Designing a minibinder against a Treponema parvum YhcH/YjgK/YiaL family protein

The binder covers a patch of strands, loops and a short helical segment on the YhcH/YjgK/YiaL family protein of Treponema parvum. Much of this surface is polar, with acidic and basic side chains lying among exposed backbone groups and a few aromatic and aliphatic residues. All structures and binding outcomes described here are computational predictions, with no measurement behind them.

The target sequence is: MISTKIGLEYKYDFAARKFRLAFEFLKRKDLADLPECTIELEEGVKASIQHYDSINAEDGRFETHEKFFDIQYVIEGMEYCGVCDRSELGAVAVPYDEAKDITFYEEPKHYSNVFLNAGDYVILGPDDAHKPRVKVDGNVPVKKVVVKVPI

The starting design, a minibinder of 75 residues, is: GRLPPLTDEEVDEVVDLLEEHQGPSSENALYKAARIPGSAERLRERLEEAYADDPNDAYYRFALDTLRRRARRAR

Folding the sequences together gives this model.
Amino acid sequence: MISTKIGLEYKYDFAARKFRLAFEFLKRKDLADLPECTIELEEGVKASIQHYDSINAEDGRFETHEKFFDIQYVIEGMEYCGVCDRSELGAVAVPYDEAKDITFYEEPKHYSNVFLNAGDYVILGPDDAHKPRVKVDGNVPVKKVVVKVPI
Amino acid sequence: GRLPPLTDEEVDEVVDLLEEHQGPSSENALYKAARIPGSAERLRERLEEAYADDPNDAYYRFALDTLRRRARRAR
Repeated sequence: MISTKIGLEYKYDFAARKFRLAFEFLKRKDLADLPECTIELEEGVKASIQHYDSINAEDGRFETHEKFFDIQYVIEGMEYCGVCDRSELGAVAVPYDEAKDITFYEEPKHYSNVFLNAGDYVILGPDDAHKPRVKVDGNVPVKKVVVKVPI
Repeated sequence: GRLPPLTDEEVDEVVDLLEEHQGPSSENALYKAARIPGSAERLRERLEEAYADDPNDAYYRFALDTLRRRARRAR
């Protein structure tokens, strides 16, 4: 799913080699067995393996990235990822951190919840504000890959 | 039931984890600790000590904002 504004569609070239590298990594049969780590691929693509319990919605925060697309792929468990266009965000809560490429915001009034079960993914560009890791039916263990694909 | 208050050692462990391992697991440890009555102020105090020489650190500001949000919800 891509949720964006008219005139921005040219930014989404998923046939590019950097995205093919990301999707080839996500086809690995051993993802569930990998420890928490970050694996650097070619072309500046990075895959972060994360293990956590899903969180309550009120603990989550909407965030944006300036330098990377996120591919958020659920290996095990389930979560909601809230998504809205960055133009719909509230006030900045935590200013941009260049080292982590992240800004955090106050809750927007409206957003879509993307349900991610095992094997599901969402792709988020710089204009896709998102609040990941939110519980579905209760707080459960989640194994996730976040692939950072350079803009 | 009611969770027991954090010991000083437990507060230190949460802050040490936040300093060493910035990510979902350390953030979740902070969320869990902040829910325990009387813990948010003690966590704030220890964070201020740990980041006294770098009060503009982005992760420190994230942690402070987390504690402020929890305090607002507790009312």

Two binder helices supply most of the starting interface. Helix 2 lies against target H51, Y52, D53, I55, D59 and R133, while helix 4 reaches target E58, D59, R61, V94, D97 and F104. Both chains have an arginine numbered 61, so take care to keep them apart. Every change is made in the binder, and each mutant is built on and compared with the incumbent, the best design so far.

The first mutant, D65P, is expected to be a weaker binder than the starting design. Binder D65, in helix 4, forms a salt bridge with target R61 and rests against target V94. With proline there, no reliable binding arrangement emerges. Proline has neither a charge nor the backbone NH that a helix uses for hydrogen bonding, so it could harm both the contact and the helix that presents it.

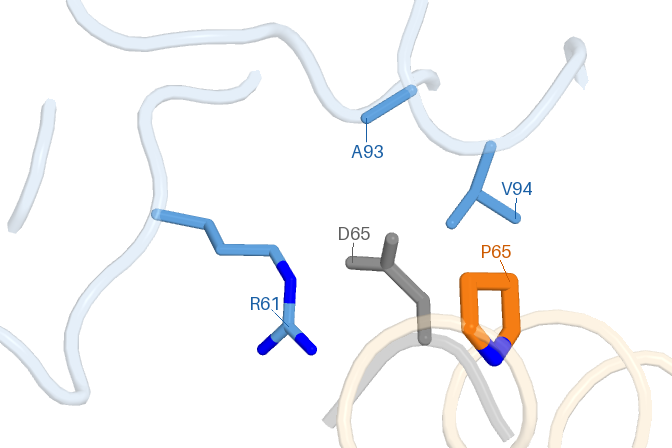
D65P laid onto the earlier design's pose near target R61, A93 and V94, with the old side chain gray, the new one orange and target residues blue. These views use one predicted model apiece and draw its polar contacts as dashes; a bond that most other predictions lack is treated as absent in the text.

N28D is also expected to give a weaker binder. The original asparagine in helix 2 hydrogen bonds to the backbone of target D53, and the mutant cannot be placed with confidence. Aspartate has nearly the same shape, but it cannot donate a side-chain hydrogen bond and it brings negative charge toward an acidic residue. Either difference might be responsible.

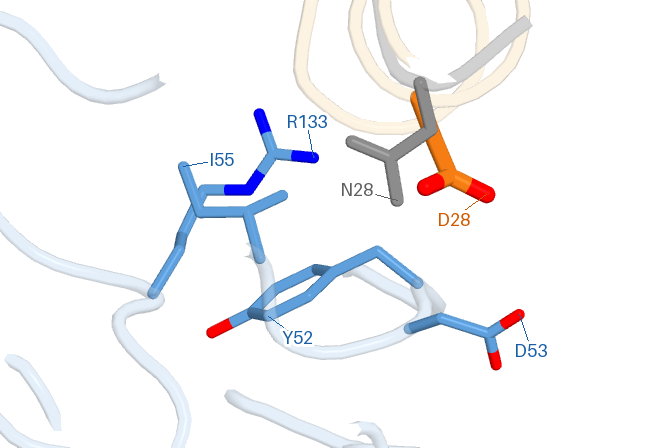
N28D with target Y52, D53, I55 and R133.

With K32L/R61F/D65E, the expectation is again a weaker binder. In the incumbent, binder K32 pairs with target D53, binder R61 leans on target P95, and binder D65 pairs with target R61. The mutant exchanges two positive side chains for hydrophobic ones and lengthens the acid. Its position on the target is uncertain, and the loss cannot be assigned to any one change.

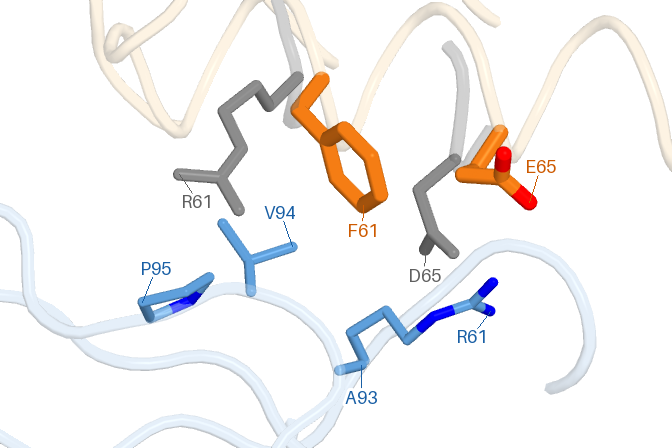
R61F and D65E with target R61, A93, V94 and P95.

Q22G/S25D/F62Y is expected to bind more weakly. Binder Q22, in a loop, hydrogen bonds to target K100, binder S25 bonds to the backbone of target H51, and binder F62 sits against target R61 and F104. Glycine deletes the first side chain, aspartate replaces a hydroxyl with a charge, and tyrosine adds a polar tip to the ring. Without a dependable structure for the mutant, all three remain suspects.

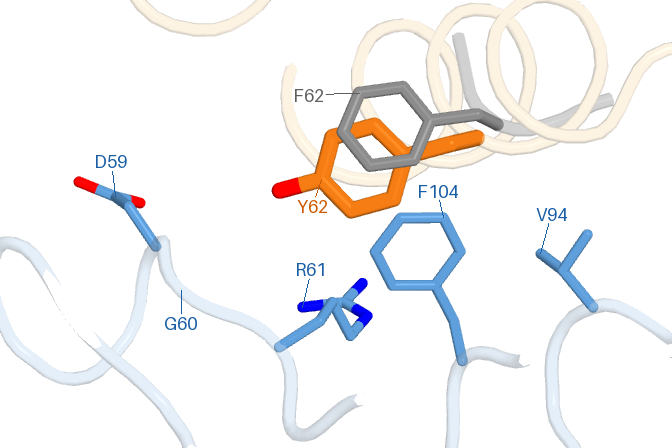
F62Y with target D59, G60, R61, V94 and F104.

From P24E/N28S/R61Y, a weaker binder is expected. The changes replace a proline that lies against target Y52 and R133, shorten the residue that reaches the target D53 backbone, and put a ring where arginine meets target P95. No clear binding mode is predicted, so which loss matters is unknown. The starting design remains the incumbent.

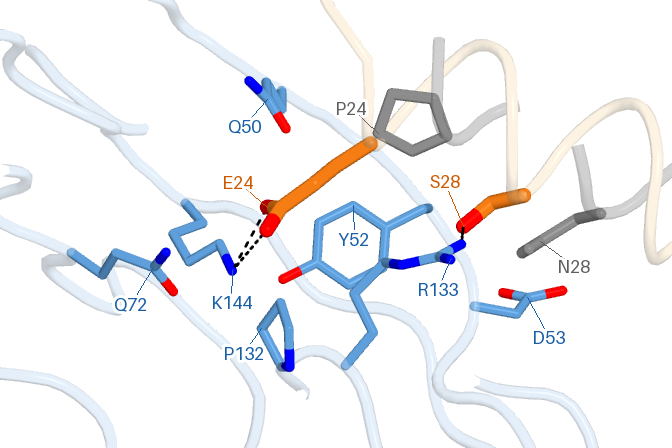
P24E and N28S with nearby target residues including Q50, Y52, D53 and R133.

D65S is expected to bind about as well as the incumbent, and is not carried forward. Serine replaces the salt bridge to target R61 with a hydrogen bond, while binder R70 gains a salt bridge to target D59. A negative charge at position 65 therefore seems dispensable, which suggests that the trouble with proline goes beyond the loss of charge.

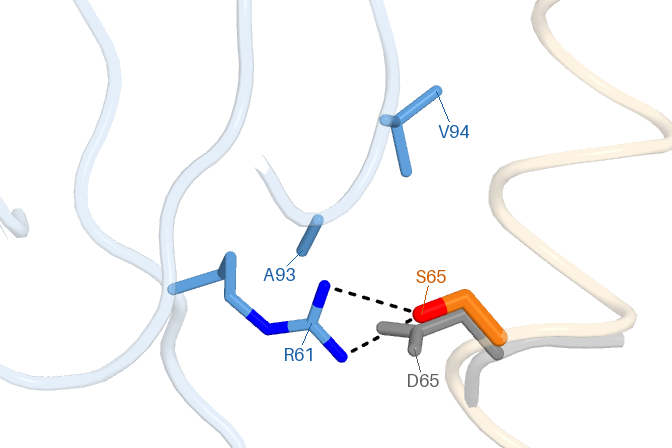
D65S with target R61, A93 and V94.

E27K is expected to be a stronger binder and becomes the incumbent. The glutamate in helix 2 pairs with target R133. Lysine instead forms a salt bridge with target E63 and lays its long side chain against target F104 and R133. The binder shifts as well: its N28 now touches target Y52, and its D57 pairs with target K100, though close to the like charge of target D97. Binder P24 loses its packing against target Y52 and R133, and binder S25 loses its bond to target H51. The benefit may come from this whole rearrangement, and it shows that an existing salt bridge need not be the best use of a position.

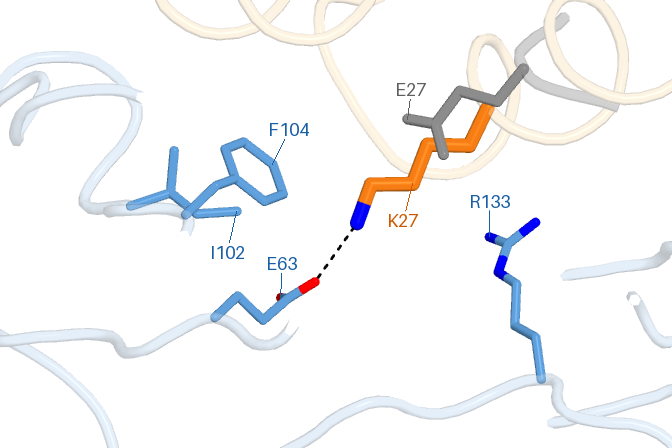
E27K with target E63, I102, F104 and R133.

Built on E27K, P24V/R35I/D57R is expected to be a much weaker binder. In the shifted incumbent, binder P24 touches target Q50 and makes a backbone hydrogen bond to target R133, while binder R35 only grazes target N139. D57R turns the partner of target K100 into a like charge, a plausible cost. However, the mutant has no trustworthy placement, and the changes are not tested separately.

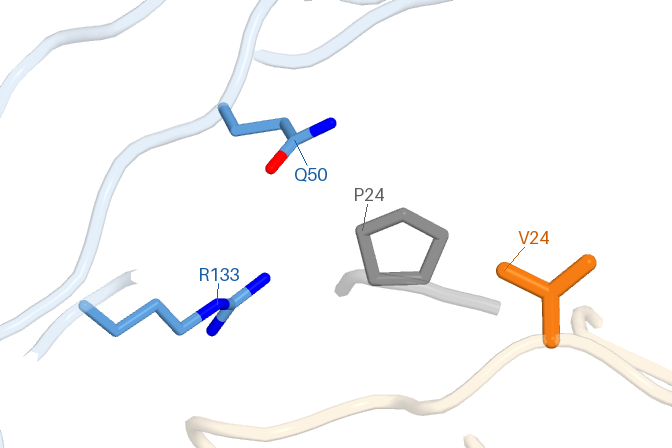
P24V laid onto the earlier design's pose, with target Q50 and R133.

Q22K/A52P/F62L is likewise expected to bind far more weakly. Binder Q22 lies against target K100, where a lysine might be repelled. Binder A52 has no lasting contact with the target, though proline could reshape its loop, and leucine alters the packing against target R61 and F104. These are only possibilities, since the complex is not predicted with confidence.

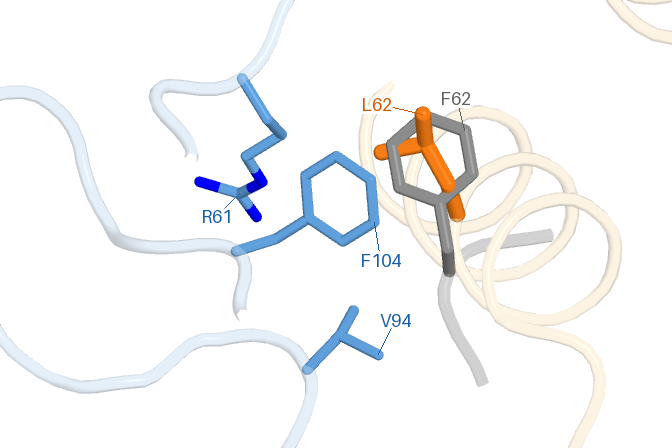
F62L with target R61, V94 and F104.

P24N alone is expected to make a weaker binder. Asparagine keeps the contact with target Q50 and hydrogen bonds to target R133, much as the proline does through its backbone. Such similar contacts do not explain the decline. The incumbent still carries only E27K.

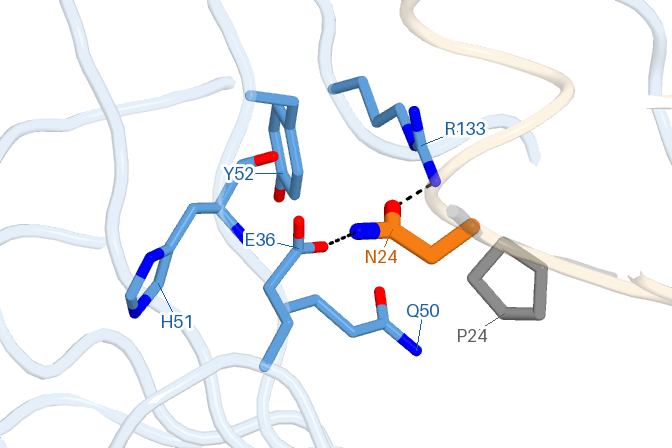
P24N with target E36, Q50, H51, Y52 and R133.

The combination P24N/L30I/F62L is expected to be a stronger binder, and all three changes join E27K in the incumbent. Binder N24 touches target Q50 and now hydrogen bonds to target E36 as well as R133, while binder N28 loses its bond to the target D53 backbone. Position 30 has no persistent target contact before or after, and binder L62 meets target R61 and F104 as phenylalanine does. Because P24N is unfavorable alone, the gain probably depends on one or both of its companions, perhaps through subtle changes in packing.

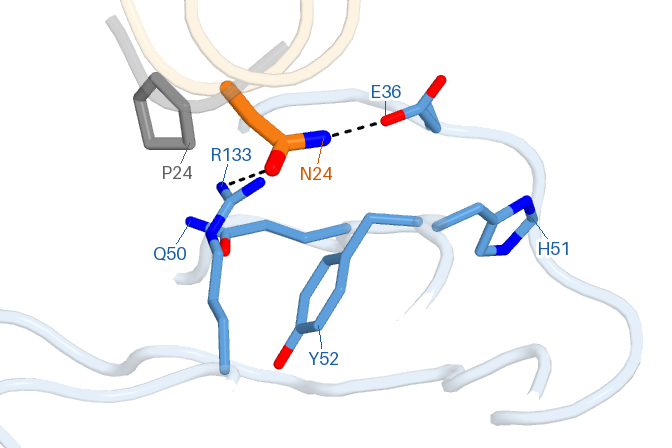
P24N with target E36, Q50, H51, Y52 and R133 around it.

R69K is expected to be a much weaker binder. From helix 4, binder R69 hydrogen bonds to the backbone of target E58, D59 and G60, and lies against target R61 despite their shared charge. Lysine keeps these contacts except the bond to D59. Arginine's broad, flat guanidinium group can donate to neighboring carbonyls in a geometry that lysine's compact amino group cannot copy. That probably explains why preserving the charge is not enough.

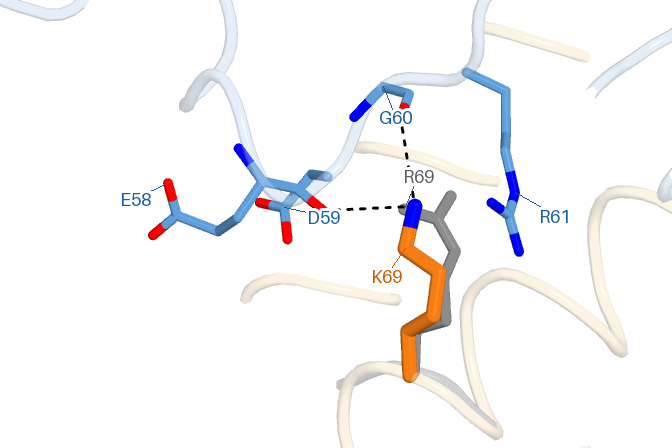
R69K with target E58, D59, G60 and R61.

The reversion N24P is expected to leave binding essentially unchanged, so the incumbent keeps N24. Proline again touches target Q50 and bonds through its backbone to target R133, and binder S25 takes over hydrogen bonding to target E36. This is further evidence that the earlier gain rests on L30I, F62L or both, although it does not separate them.

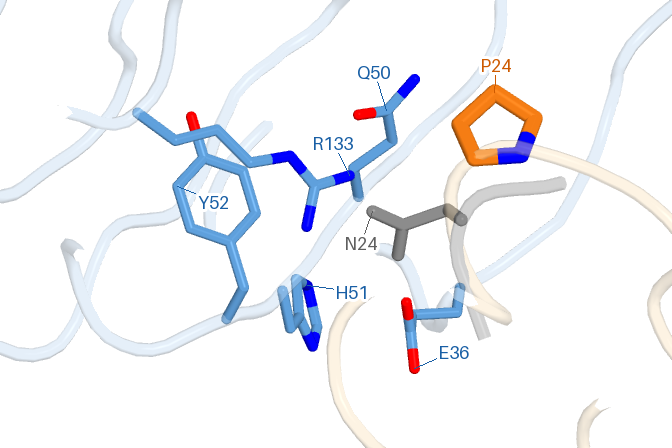
N24P with target E36, Q50, H51, Y52 and R133.

A weaker binder is expected from K27S/R61Q/L62Q. Serine at 27 loses target E63 and F104 and only brushes target R133. Glutamine at 62 keeps target F104 but loses target R61, whereas binder position 61 touches target V94 with either side chain. Elsewhere, binder N28 moves its hydrogen bond from the backbone of target H51 to that of D53, and binder K32 pairs with target D53. The losses at 27 and 62 seem the likeliest cause, apparently outweighing these new contacts.

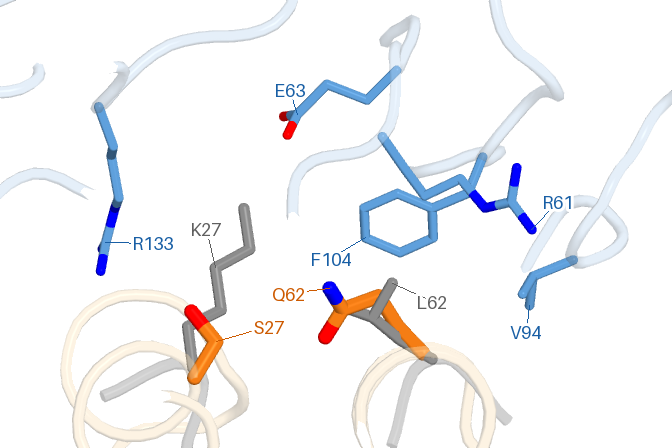
K27S and L62Q with target R61, E63, V94, F104 and R133.

K27Y/D57Q/R73L is expected to be a far weaker binder. Each change removes a charged side chain from a salt bridge: binder K27 with target E63, binder D57 with target K100, and binder R73 with target D59. Leucine also cannot reproduce the arginine's hydrogen bond to the target E58 backbone. No convincing complex is predicted, which is consistent with losing polar anchors across the interface, though their individual worth is unresolved.

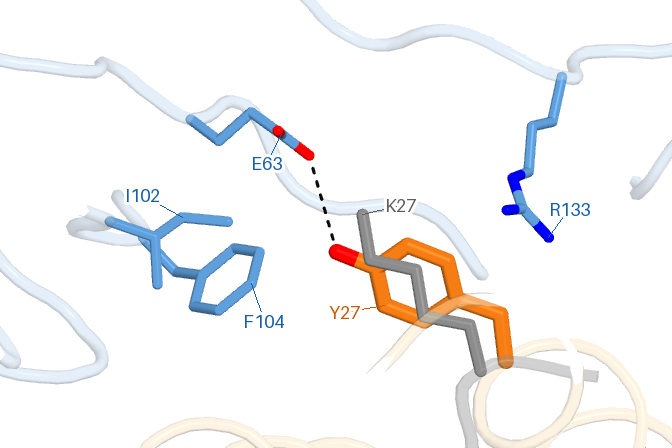
K27Y with target E63, I102, F104 and R133.

For N28D/D57S/A74R, the expected result is a weaker binder. Aspartate at 28 stays against target Y52 but loses the asparagine's hydrogen bonds to target R133 and the H51 backbone. Serine at 57 gives up the salt bridge to target K100, and position 74 makes no steady contact either way. Binder K32 gains a salt bridge to target D53, seemingly too little to compensate. Both mutants containing N28D fare poorly, which suggests a preference for the amide, although D57S may contribute here.

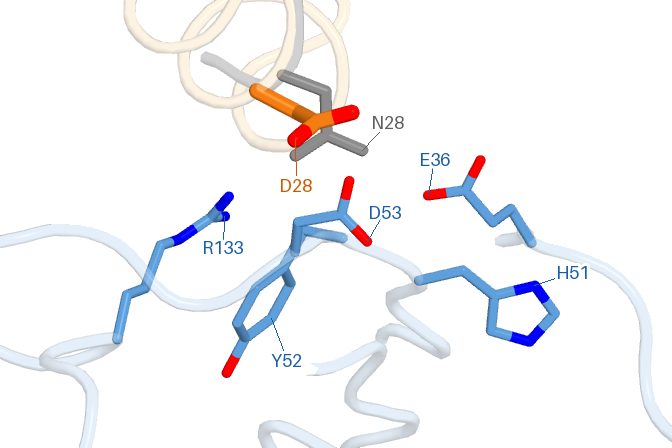
N28D with target E36, H51, Y52, D53 and R133.

Y31A/Y59F/R69P is expected to bind much more weakly. Alanine removes the ring that covers target I55 and D59, and phenylalanine takes the hydroxyl from the residue beside target K100. Proline eliminates the hydrogen bonds that binder R69 makes to the target backbone and may distort helix 4. The mutant's placement is unreliable. R69P is a strong suspect given the cost of R69K, but the other changes are not cleared.

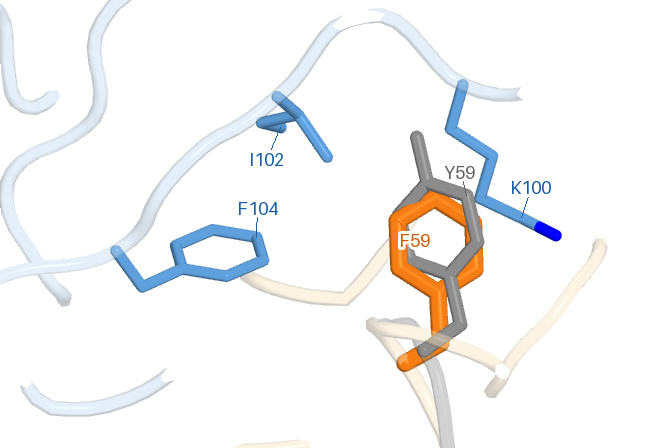
Y59F with target K100, I102 and F104.

E19L/A50R/R61Q is expected to be a much stronger binder and becomes the incumbent. Positions 19, in helix 1, and 50, in helix 3, have no sustained contact with the target before or after. Glutamine at 61 rests on target V94 as arginine does, and binder N28 gains a hydrogen bond to target E36. These small differences do not explain so large a gain. Effects on the binder's own fold or charge distribution are possible, and no single change can take the credit.

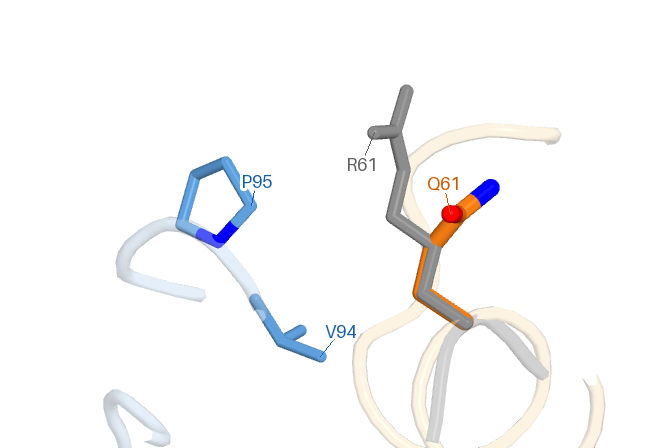
R61Q with target V94 and P95.

This incumbent is the best design overall. It carries E19L/P24N/E27K/L30I/A50R/R61Q/F62L and is expected to be a much stronger binder than the starting design.

Its sequence is: GRLPPLTDEEVDEVVDLLLEHQGNSSKNAIYKAARIPGSAERLRERLEERYADDPNDAYYQLALDTLRRRARRAR

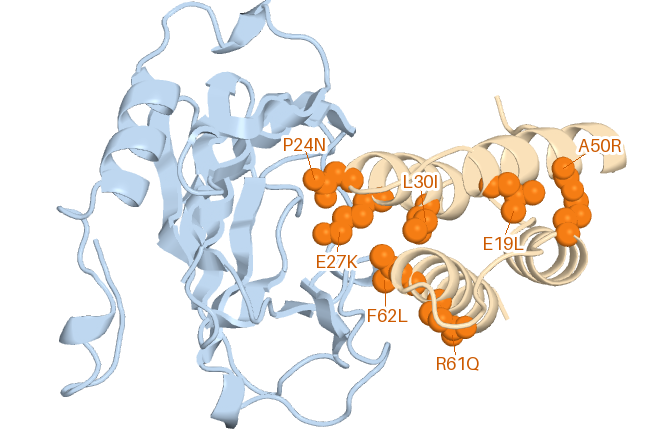
The whole final complex, with the target pale blue, the binder pale orange and the side chains that differ from the start as orange spheres.

The predictions favor a binder that grips this target through helices 2 and 4. On helix 2, they favor lysine at 27, long enough to pair with target E63 while lying against target F104 and R133. Asparagine suits position 28, where it hydrogen bonds to target E36, R133 and the H51 backbone. Position 24, beside target Q50, accepts asparagine or proline once I30 and L62 are present. The best design also keeps Y31 against target I55 and a salt bridge from R35 to target D53, though neither is tested alone.

On helix 4, the clearest predicted preference is for arginine at 69, bonding to the backbone of target E58, D59 and G60. A hydrophobic residue at 62 appears to suit target R61 and F104, and position 65 can engage target R61 with either aspartate or serine. Salt bridges from binder R73 to target D59 and from the binder's loop residue D57 to target K100 look worth keeping, on the evidence of combined changes. The predictions argue against proline at the tested sites in helix 4, aspartate at 28 and even lysine at 69. They favor carrying L30I/F62L and E19L/A50R/R61Q as groups, since the contribution of each member is unknown.